User: The target is a MerR family transcriptional regulator from Paenibacillaceae.

Target sequence: MKERYTVEEVCERFSVTARTLHYYEEIGLLSGVPRTEGGHRFYDDKIMQQLEQIVRMKEVLGISLQEIKVIMALEGRLGEIRSAYSQETEAEEKRKFLDQGEVELQFFLDRIDERLNKLQELRAGFQQRMDRVKQLKSASEQ

Starting minibinder: SERERERERLAEEYLEEAQKAIFRLFAILKYPSDKSKEEIRKEARQAIEEITYYYKKFKEVKAQ

Backbone model:
């Protein structure tokens, strides 16, 4: 397995530009990018995993970079809750972690619902435009 | 009451399954695989459907 990747290799693999990678660093979406002794960026397996996640979320969920950042933070919080839940033996404390997980799960589903609502608005707009076109065609035919 | 405790236990089980499903989704999105983009998309969609299903069951039990 390759230990280090150049900017060029990463750009080719993920179909992104170097400017895009630098932007991801600037906004905190991509973190922990290591440097050589000469100060040049290189990408290790940890960074490749972050990039894979970003690209997949963008393609699979169809969400903005800001939303991806929110979802990745959600993953971190849920991971901490899951770890605490699995280590806990007291039923009352386990329930408290389940409640915390419910809050985060609801937050996730709210993000999905917001996306669905936006798609429904787009579809309704196209339907309204199609109805107008049909009206204009009916008027011109008689 | 005994019915309330049983309902709460069932709700907790559904919530646990929903959380397992969301971690499955995160794993699909996070780790490299040999799968095609379309296969990844299908698996992620299925995981989201599972999250939605179990959370719906959780809410239904809580509303009883």
């Amino acid at each position: 397995m390759k230990e280090r990747y150049t900017v060029e290799e990463v750009c080719e693999r993920f179909s992104v530009t170097a400017r895009t990678l630098h932007y991801y660093e600037e906004i905190g979406l991509l973190s922990g990018v290591p440097r050589t002794e000469g100060g040049h960026r290189f990408y290790d397996d940890k960074i490749m995993q972050q990039l894979e996640q970003i690209v997949r979320m963008k393609e699979v969920l169809g969400i903005s970079l800001q939303e991806i950042k929110v979802i990745m933070a959600l993953e971190g919080r849920l991971g901490e809750i899951r770890s605490a839940y699995s280590q806990e033996t007291e039923a009352e404390e386990k329930r408290k972690f389940l409640d915390q997980g419910e809050v985060e799960l609801q937050f996730f589903l709210d993000r999905i619902d917001e996306r669905l609502n936006k798609l429904q608005e787009l579809r309704a707009g196209f339907q309204q435009r199609m109805d107008r076109v049909k009206q204009l065609k009916s008027a011109s035919e008689q | 009451s005994e019915r309330e405790r049983e309902r709460e236990r069932l709700a907790e089980e559904y919530l646990e399954e929903a959380q397992k499903a969301i971690f499955r989704l995160f794993a699909i999105l996070k780790y490299p695989s040999d799968k095609s983009k379309e296969e990844i998309r299908k698996e992620a969609r299925q995981a989201i459907e599972e999250i939605t299903y179990y959370y719906k069951k959780f809410k239904e039990v809580k509303a009883q």

Model: The structures and outcomes discussed here are a model's predictions, plausible but unconfirmed by measurement.

User: Binder Ile51, on helix 2, only grazes target Leu105, Phe108 and Leu109. What does mutating isoleucine 51 to phenylalanine do?

Model: The mutant underperforms the starting design in silico, so the start remains our reference. The model cannot place this mutant on the target reliably, which leaves its contacts unknown. A rigid ring may be too bulky here.

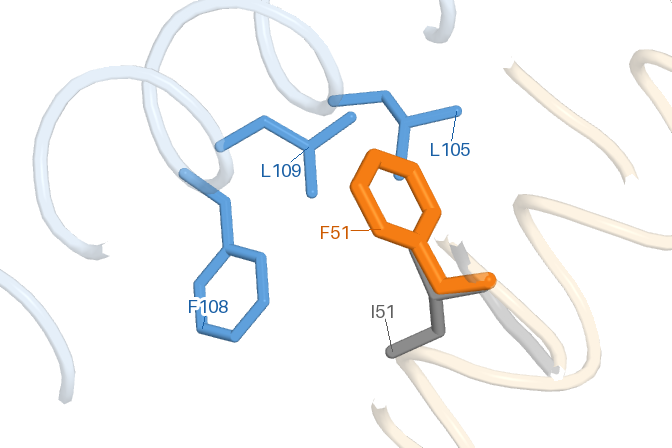
Isoleucine 51 to phenylalanine, overlaid on the starting pose near target Leu105, Phe108 and Leu109, with the old side chain gray, the new one orange and target residues blue. Throughout, dashed lines are the polar contacts of just the one model drawn; only those that persist from model to model count as bonds in the text.

User: On helix 1, binder Leu25 rests against target Phe108. What about leucine 25 to phenylalanine?

Model: This outperforms the reference in silico by a wide margin and replaces it. Phe25 keeps target Phe108 and also reaches Leu61. Nearby, binder Phe26 gains target Ile71, while binder Leu29 gains contact with target Gln53 and a backbone hydrogen bond to Arg56. The larger ring probably bridges two hydrophobic parts of the target and helps seat its neighbors.

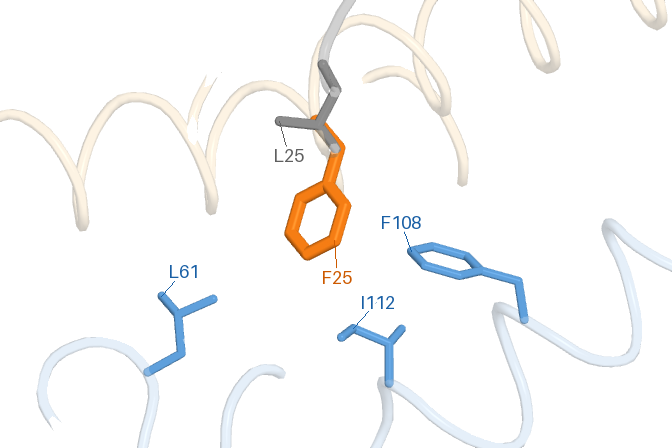
Leucine 25 to phenylalanine, with target Leu61, Phe108 and Ile112.

User: Binder Ile51 now sits firmly against target Leu105, Phe108 and Leu109. How does isoleucine 51 to tyrosine fare?

Model: It underperforms severely in silico and is dropped. Tyr51 adds target Ile112 and hydrogen bonds to the backbone of Leu105 and Leu109, but the hydrogen bonds from binder Glu16 to target Tyr85 and binder Leu29 to target Arg56 disappear. With both aromatic replacements faring poorly, a ring here likely disturbs the wider fit, whatever it gains locally.

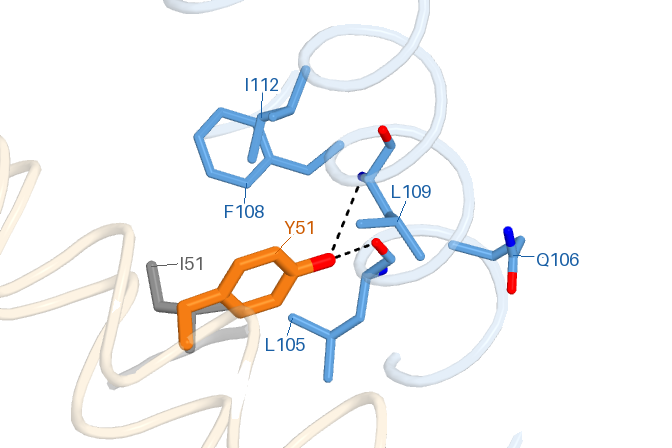
Isoleucine 51 to tyrosine, among target Leu105, Phe108, Leu109 and Ile112.

User: Binder Glu8, early in helix 1, brushes target Arg95. What happens with glutamate 8 to arginine?

Model: The mutant is level with the reference in silico, so Glu8 stays. Arg8 puts a positive charge near target Arg95, but flexible side chains at the interface's edge can probably avoid each other.

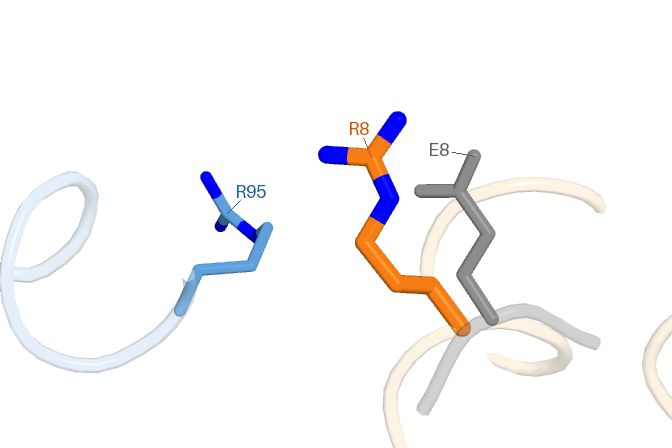
Glutamate 8 to arginine, beside target Arg95.

User: Binder Ile28, late in helix 1, makes a backbone hydrogen bond to target Arg56. And isoleucine 28 to glutamine?

Model: Performance hardly moves in silico, and the reference stands. The bond survives, as expected when the main chain supplies it. In the binder's loop, Pro32 and Ser33 take over from Tyr31 in bonding to target Arg56.

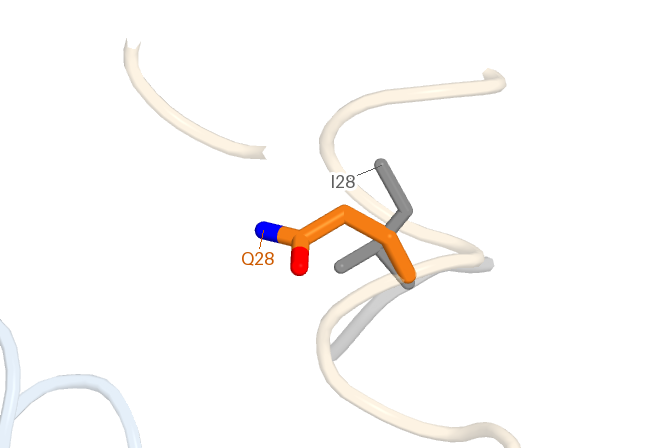
Isoleucine 28 to glutamine, with no target residue near enough to draw.

User: Binder Gln19, midway along helix 1, lies against target Gly101. What of glutamine 19 to methionine?

Model: In silico it outperforms the reference, and it is carried forward. Met19 keeps target Gly101 and adds Leu78 and Leu105, while binder Lys59 gains a salt bridge to target Glu102. A flexible, nonpolar side chain likely suits these leucines better than an amide does.

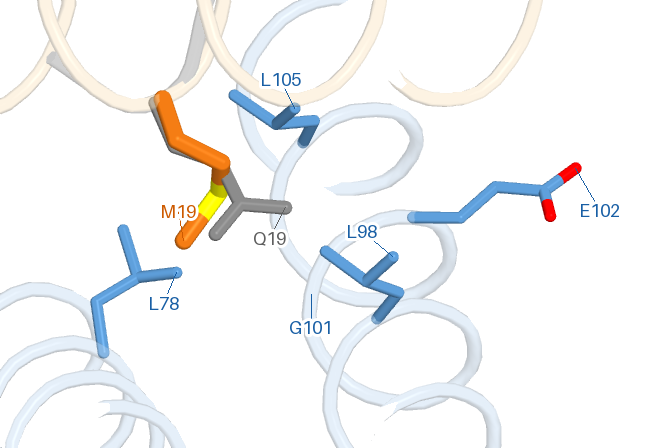
Glutamine 19 to methionine, with target Leu78, Gly101 and Leu105.

User: Binder Glu8 has no lasting target contact in this reference. Does glutamate 8 to glutamine matter?

Model: The two tie in silico, and the mutation is left out. Gln8 only skims target Arg95, again suggesting that charge here counts for little.

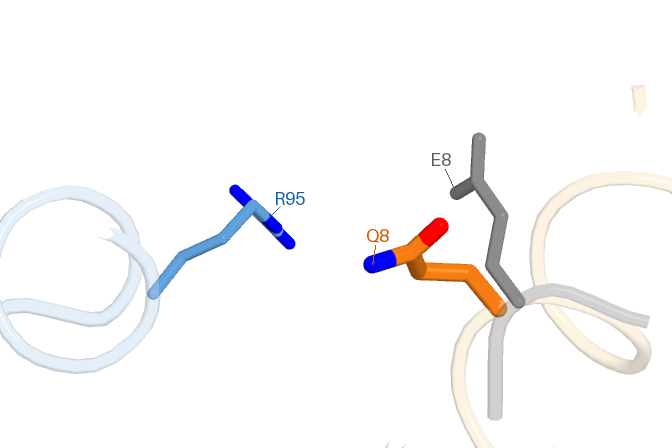
Glutamate 8 to glutamine, near target Arg95.

User: Binder Tyr55, on helix 2, touches target Glu102, Leu105, Gln106 and Leu109, and hydrogen bonds to Gln106. How about tyrosine 55 to phenylalanine?

Model: It matches the reference in silico, so Tyr55 remains. Phe55 loses the hydrogen bond but keeps the same neighbors, and binder Lys59 now bonds to target Gln106. The ring seems to matter more than its hydroxyl.

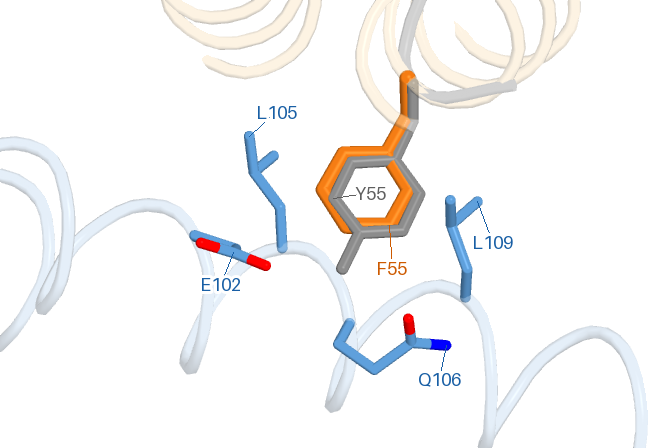
Tyrosine 55 to phenylalanine, with target Glu102, Leu105, Gln106 and Leu109.

User: Early in helix 2, binder Ile40 leans on target Arg56 and Val60. What follows from isoleucine 40 to glutamine?

Model: There is no clear change in silico, and Ile40 is retained. Gln40 still touches target Val60 and hydrogen bonds to Arg56, perhaps an even trade of packing for a polar contact.

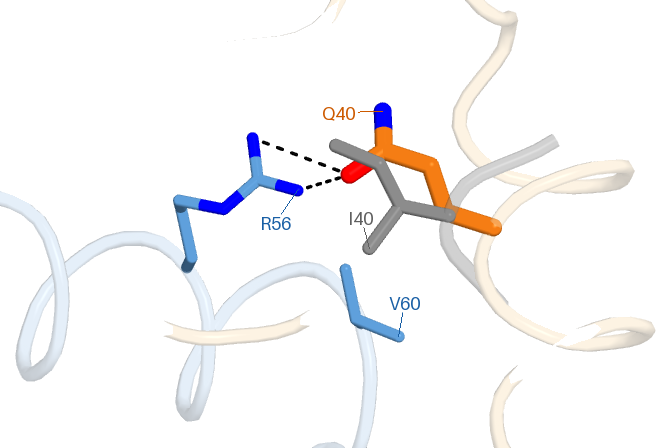
Isoleucine 40 to glutamine, beside target Arg56 and Val60.

User: Late in helix 2, binder Phe58 touches target Glu102, and binder Lys59 forms a salt bridge with it. What about phenylalanine 58 to methionine together with lysine 59 to arginine?

Model: The pair performs like the reference in silico and is not adopted. Met58 keeps the contact with target Glu102, while Arg59 exchanges the salt bridge for a hydrogen bond to target Gln106. Both mutations preserve the general chemistry, which may explain the tolerance.

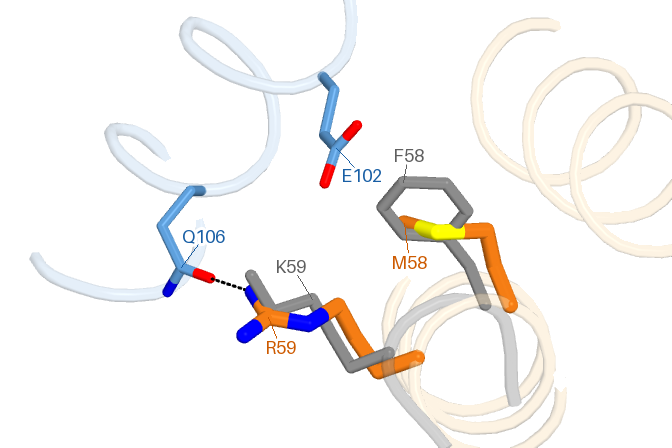
Phenylalanine 58 to methionine and lysine 59 to arginine, with target Glu102 and Gln106.

User: Binder Ile51 currently contacts target Phe108 and Leu109. How does isoleucine 51 to leucine compare?

Model: It comes out even in silico, leaving the reference as it is. Leu51 keeps both contacts and adds target Leu105. The site appears to accept aliphatic side chains of this size more readily than rings.

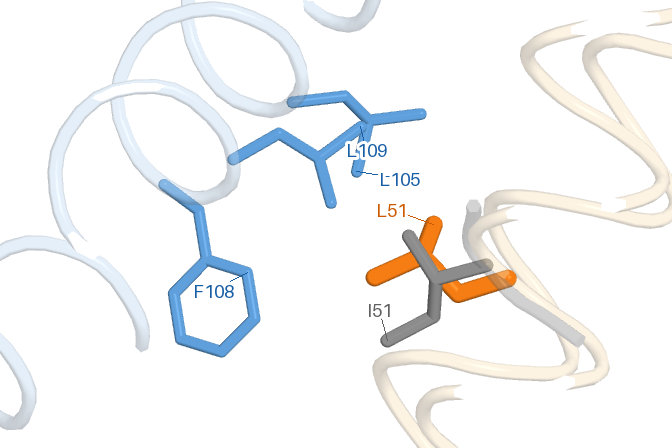
Isoleucine 51 to leucine, with target Leu105, Phe108 and Leu109.

User: Binder Leu15, on helix 1, touches target Leu98 and Glu102, and binder Lys37, on helix 2, touches target Val60. What do leucine 15 to phenylalanine and lysine 37 to asparagine do together?

Model: This mutant outperforms in silico and becomes the reference. Phe15 spreads across target Tyr85, Leu98, Gly101 and Leu105, while Asn37 stays on target Val60. Binder Glu16 and Met19 gain packing with target Tyr85 and Arg82 respectively, and binder Glu8 forms a salt bridge to target Arg95. The ring's broader reach is a plausible cause, but the two mutations cannot be separated here.

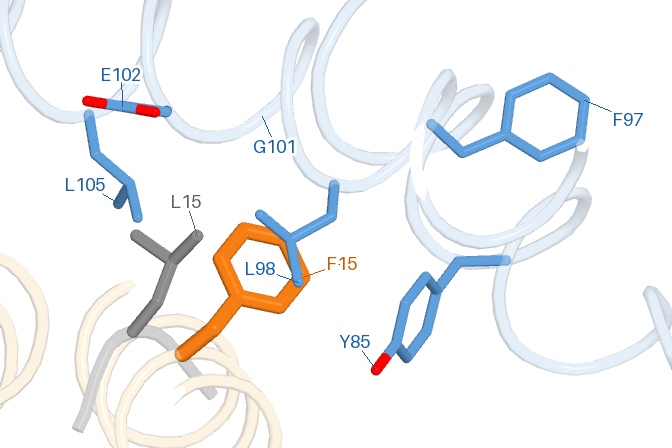
Leucine 15 to phenylalanine, among target Tyr85, Leu98, Gly101 and Leu105.

User: Binder Met19 now meets target Leu78, Arg82 and Leu105. And methionine 19 to leucine?

Model: In silico the result is much the same, so Met19 stays. Leu19 retains only target Arg82, and the contacts do not explain why losing the others costs so little.

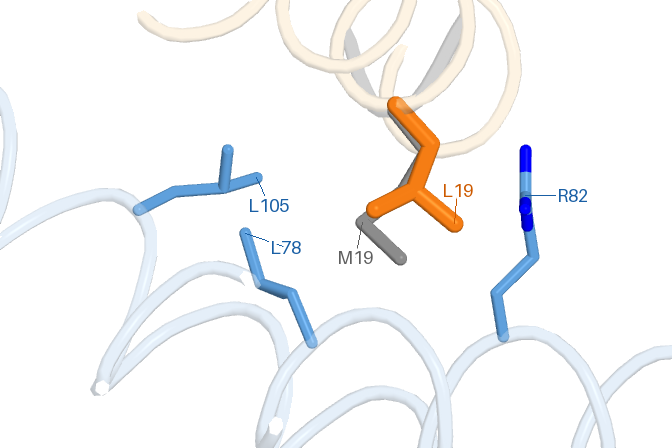
Methionine 19 to leucine, with target Leu78, Arg82 and Leu105.

User: Binder Glu12, on helix 1, grazes target Tyr85 and Leu98, while binder Phe58 rests on target Leu98 and Glu102. What about glutamate 12 to aspartate plus phenylalanine 58 to asparagine?

Model: The combination underperforms in silico and is set aside. Asp12 forms a salt bridge with target Arg95, but Asn58 makes no stable contact, and binder Phe15 and Glu16 lose their packing against target Tyr85. Lost packing may outweigh the new charge pair, though either mutation could be responsible.

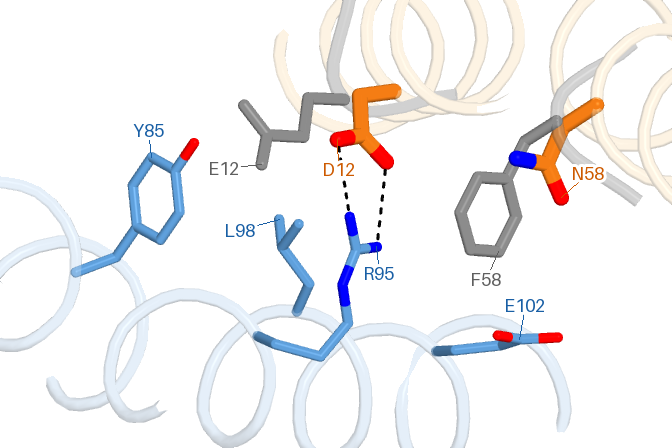
Glutamate 12 to aspartate and phenylalanine 58 to asparagine, with target Tyr85, Arg95, Leu98 and Glu102.

User: Binder Thr52, on helix 2, just reaches target Leu109. What does threonine 52 to valine give?

Model: It is a draw in silico, and Thr52 is kept. Val52 has the same glancing contact, probably too slight for extra hydrophobicity to help.

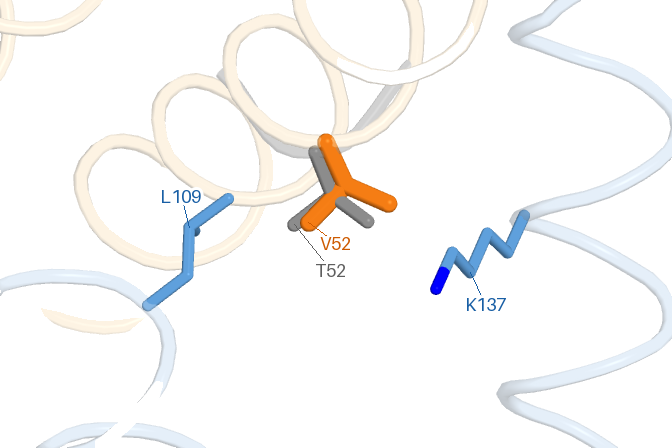
Threonine 52 to valine, near target Leu109 and Lys137.

User: Binder Glu12 still lightly touches target Tyr85 and Leu98. How about glutamate 12 to methionine?

Model: The mutant is on par in silico and is not taken up. Met12 makes the same faint contacts. The glutamate thus seems dispensable, which hints that losing binder Phe58 hurt the earlier pair, although aspartate could carry its own cost.

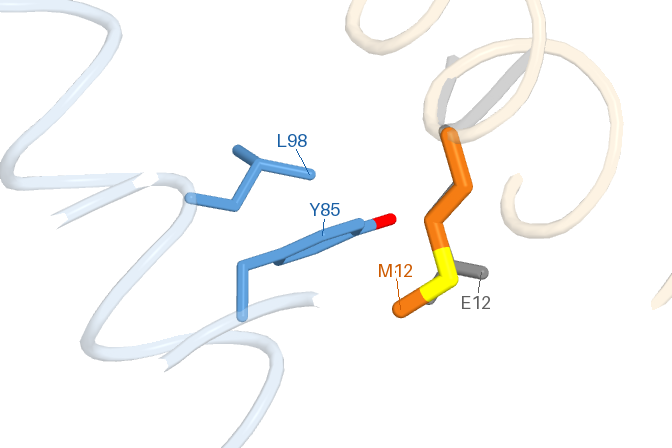
Glutamate 12 to methionine, beside target Tyr85 and Leu98.

User: Binder Phe15 covers target Tyr85, Leu98, Gly101 and Leu105. In the loop, binder Tyr31 touches target Gln49 and makes a backbone hydrogen bond to Arg56. What happens with phenylalanine 15 to leucine and tyrosine 31 to glutamine?

Model: Together they underperform in silico, so the reference holds. Leu15 falls back to target Leu98 and Glu102, and Gln31 keeps the backbone bond but loses target Gln49. Binder Glu16 and Met19 also give up the packing they gained alongside Phe15. This supports a role for that ring, without ruling out one for binder Tyr31.

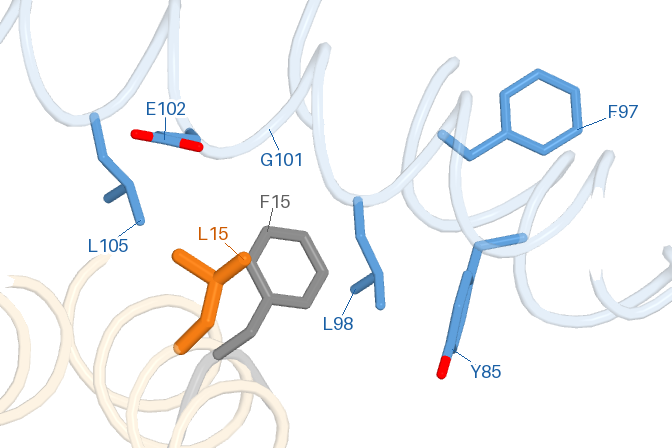
Phenylalanine 15 to leucine, with target Tyr85, Leu98, Gly101, Glu102 and Leu105.

User: Which design comes out best overall?

Model: It is the one combining leucine 25 to phenylalanine, glutamine 19 to methionine, leucine 15 to phenylalanine and lysine 37 to asparagine. It far outperforms the start in silico, and its interface is predicted with confidence.

Final sequence: SERERERERLAEEYFEEAMKAIFRFFAILKYPSDKSNEEIRKEARQAIEEITYYYKKFKEVKAQ

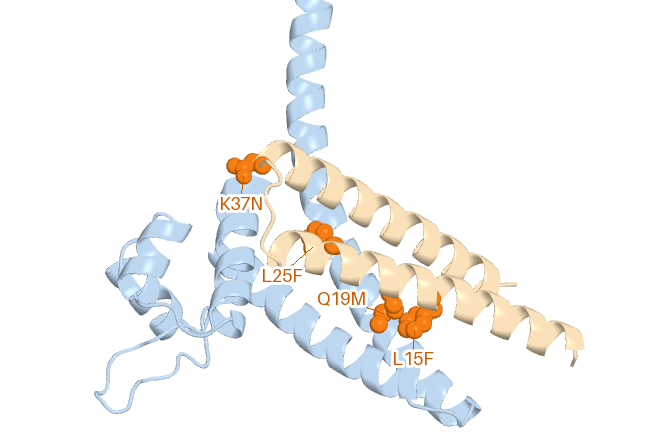
The final complex, with the target pale blue, the binder pale orange and side chains that differ from the start as orange spheres.

User: What does this target want from a binder?

Model: The predictions favor a broad hydrophobic face on helix 1. Binder Phe25, spanning target Leu61 and Phe108, has the clearest support. Position 19 suits methionine or leucine, and position 15 probably prefers phenylalanine. Binder Ile22, Phe23 and Phe26 surround target Leu78, and binder Lys30 pairs with target Glu75, though no mutant tests these. Around the loop, the binder's backbone holds target Arg56.

On helix 2, the predictions favor isoleucine or leucine at 51, tyrosine or phenylalanine at 55, and probably a large nonpolar residue at 58, all facing the target helix that carries Glu102 and Leu109. Binder positions 8, 28, 40 and 52 tolerate the mutations tried. The model argues against aromatic rings at 51 and, more tentatively, against shrinking position 15 or making 58 small and polar.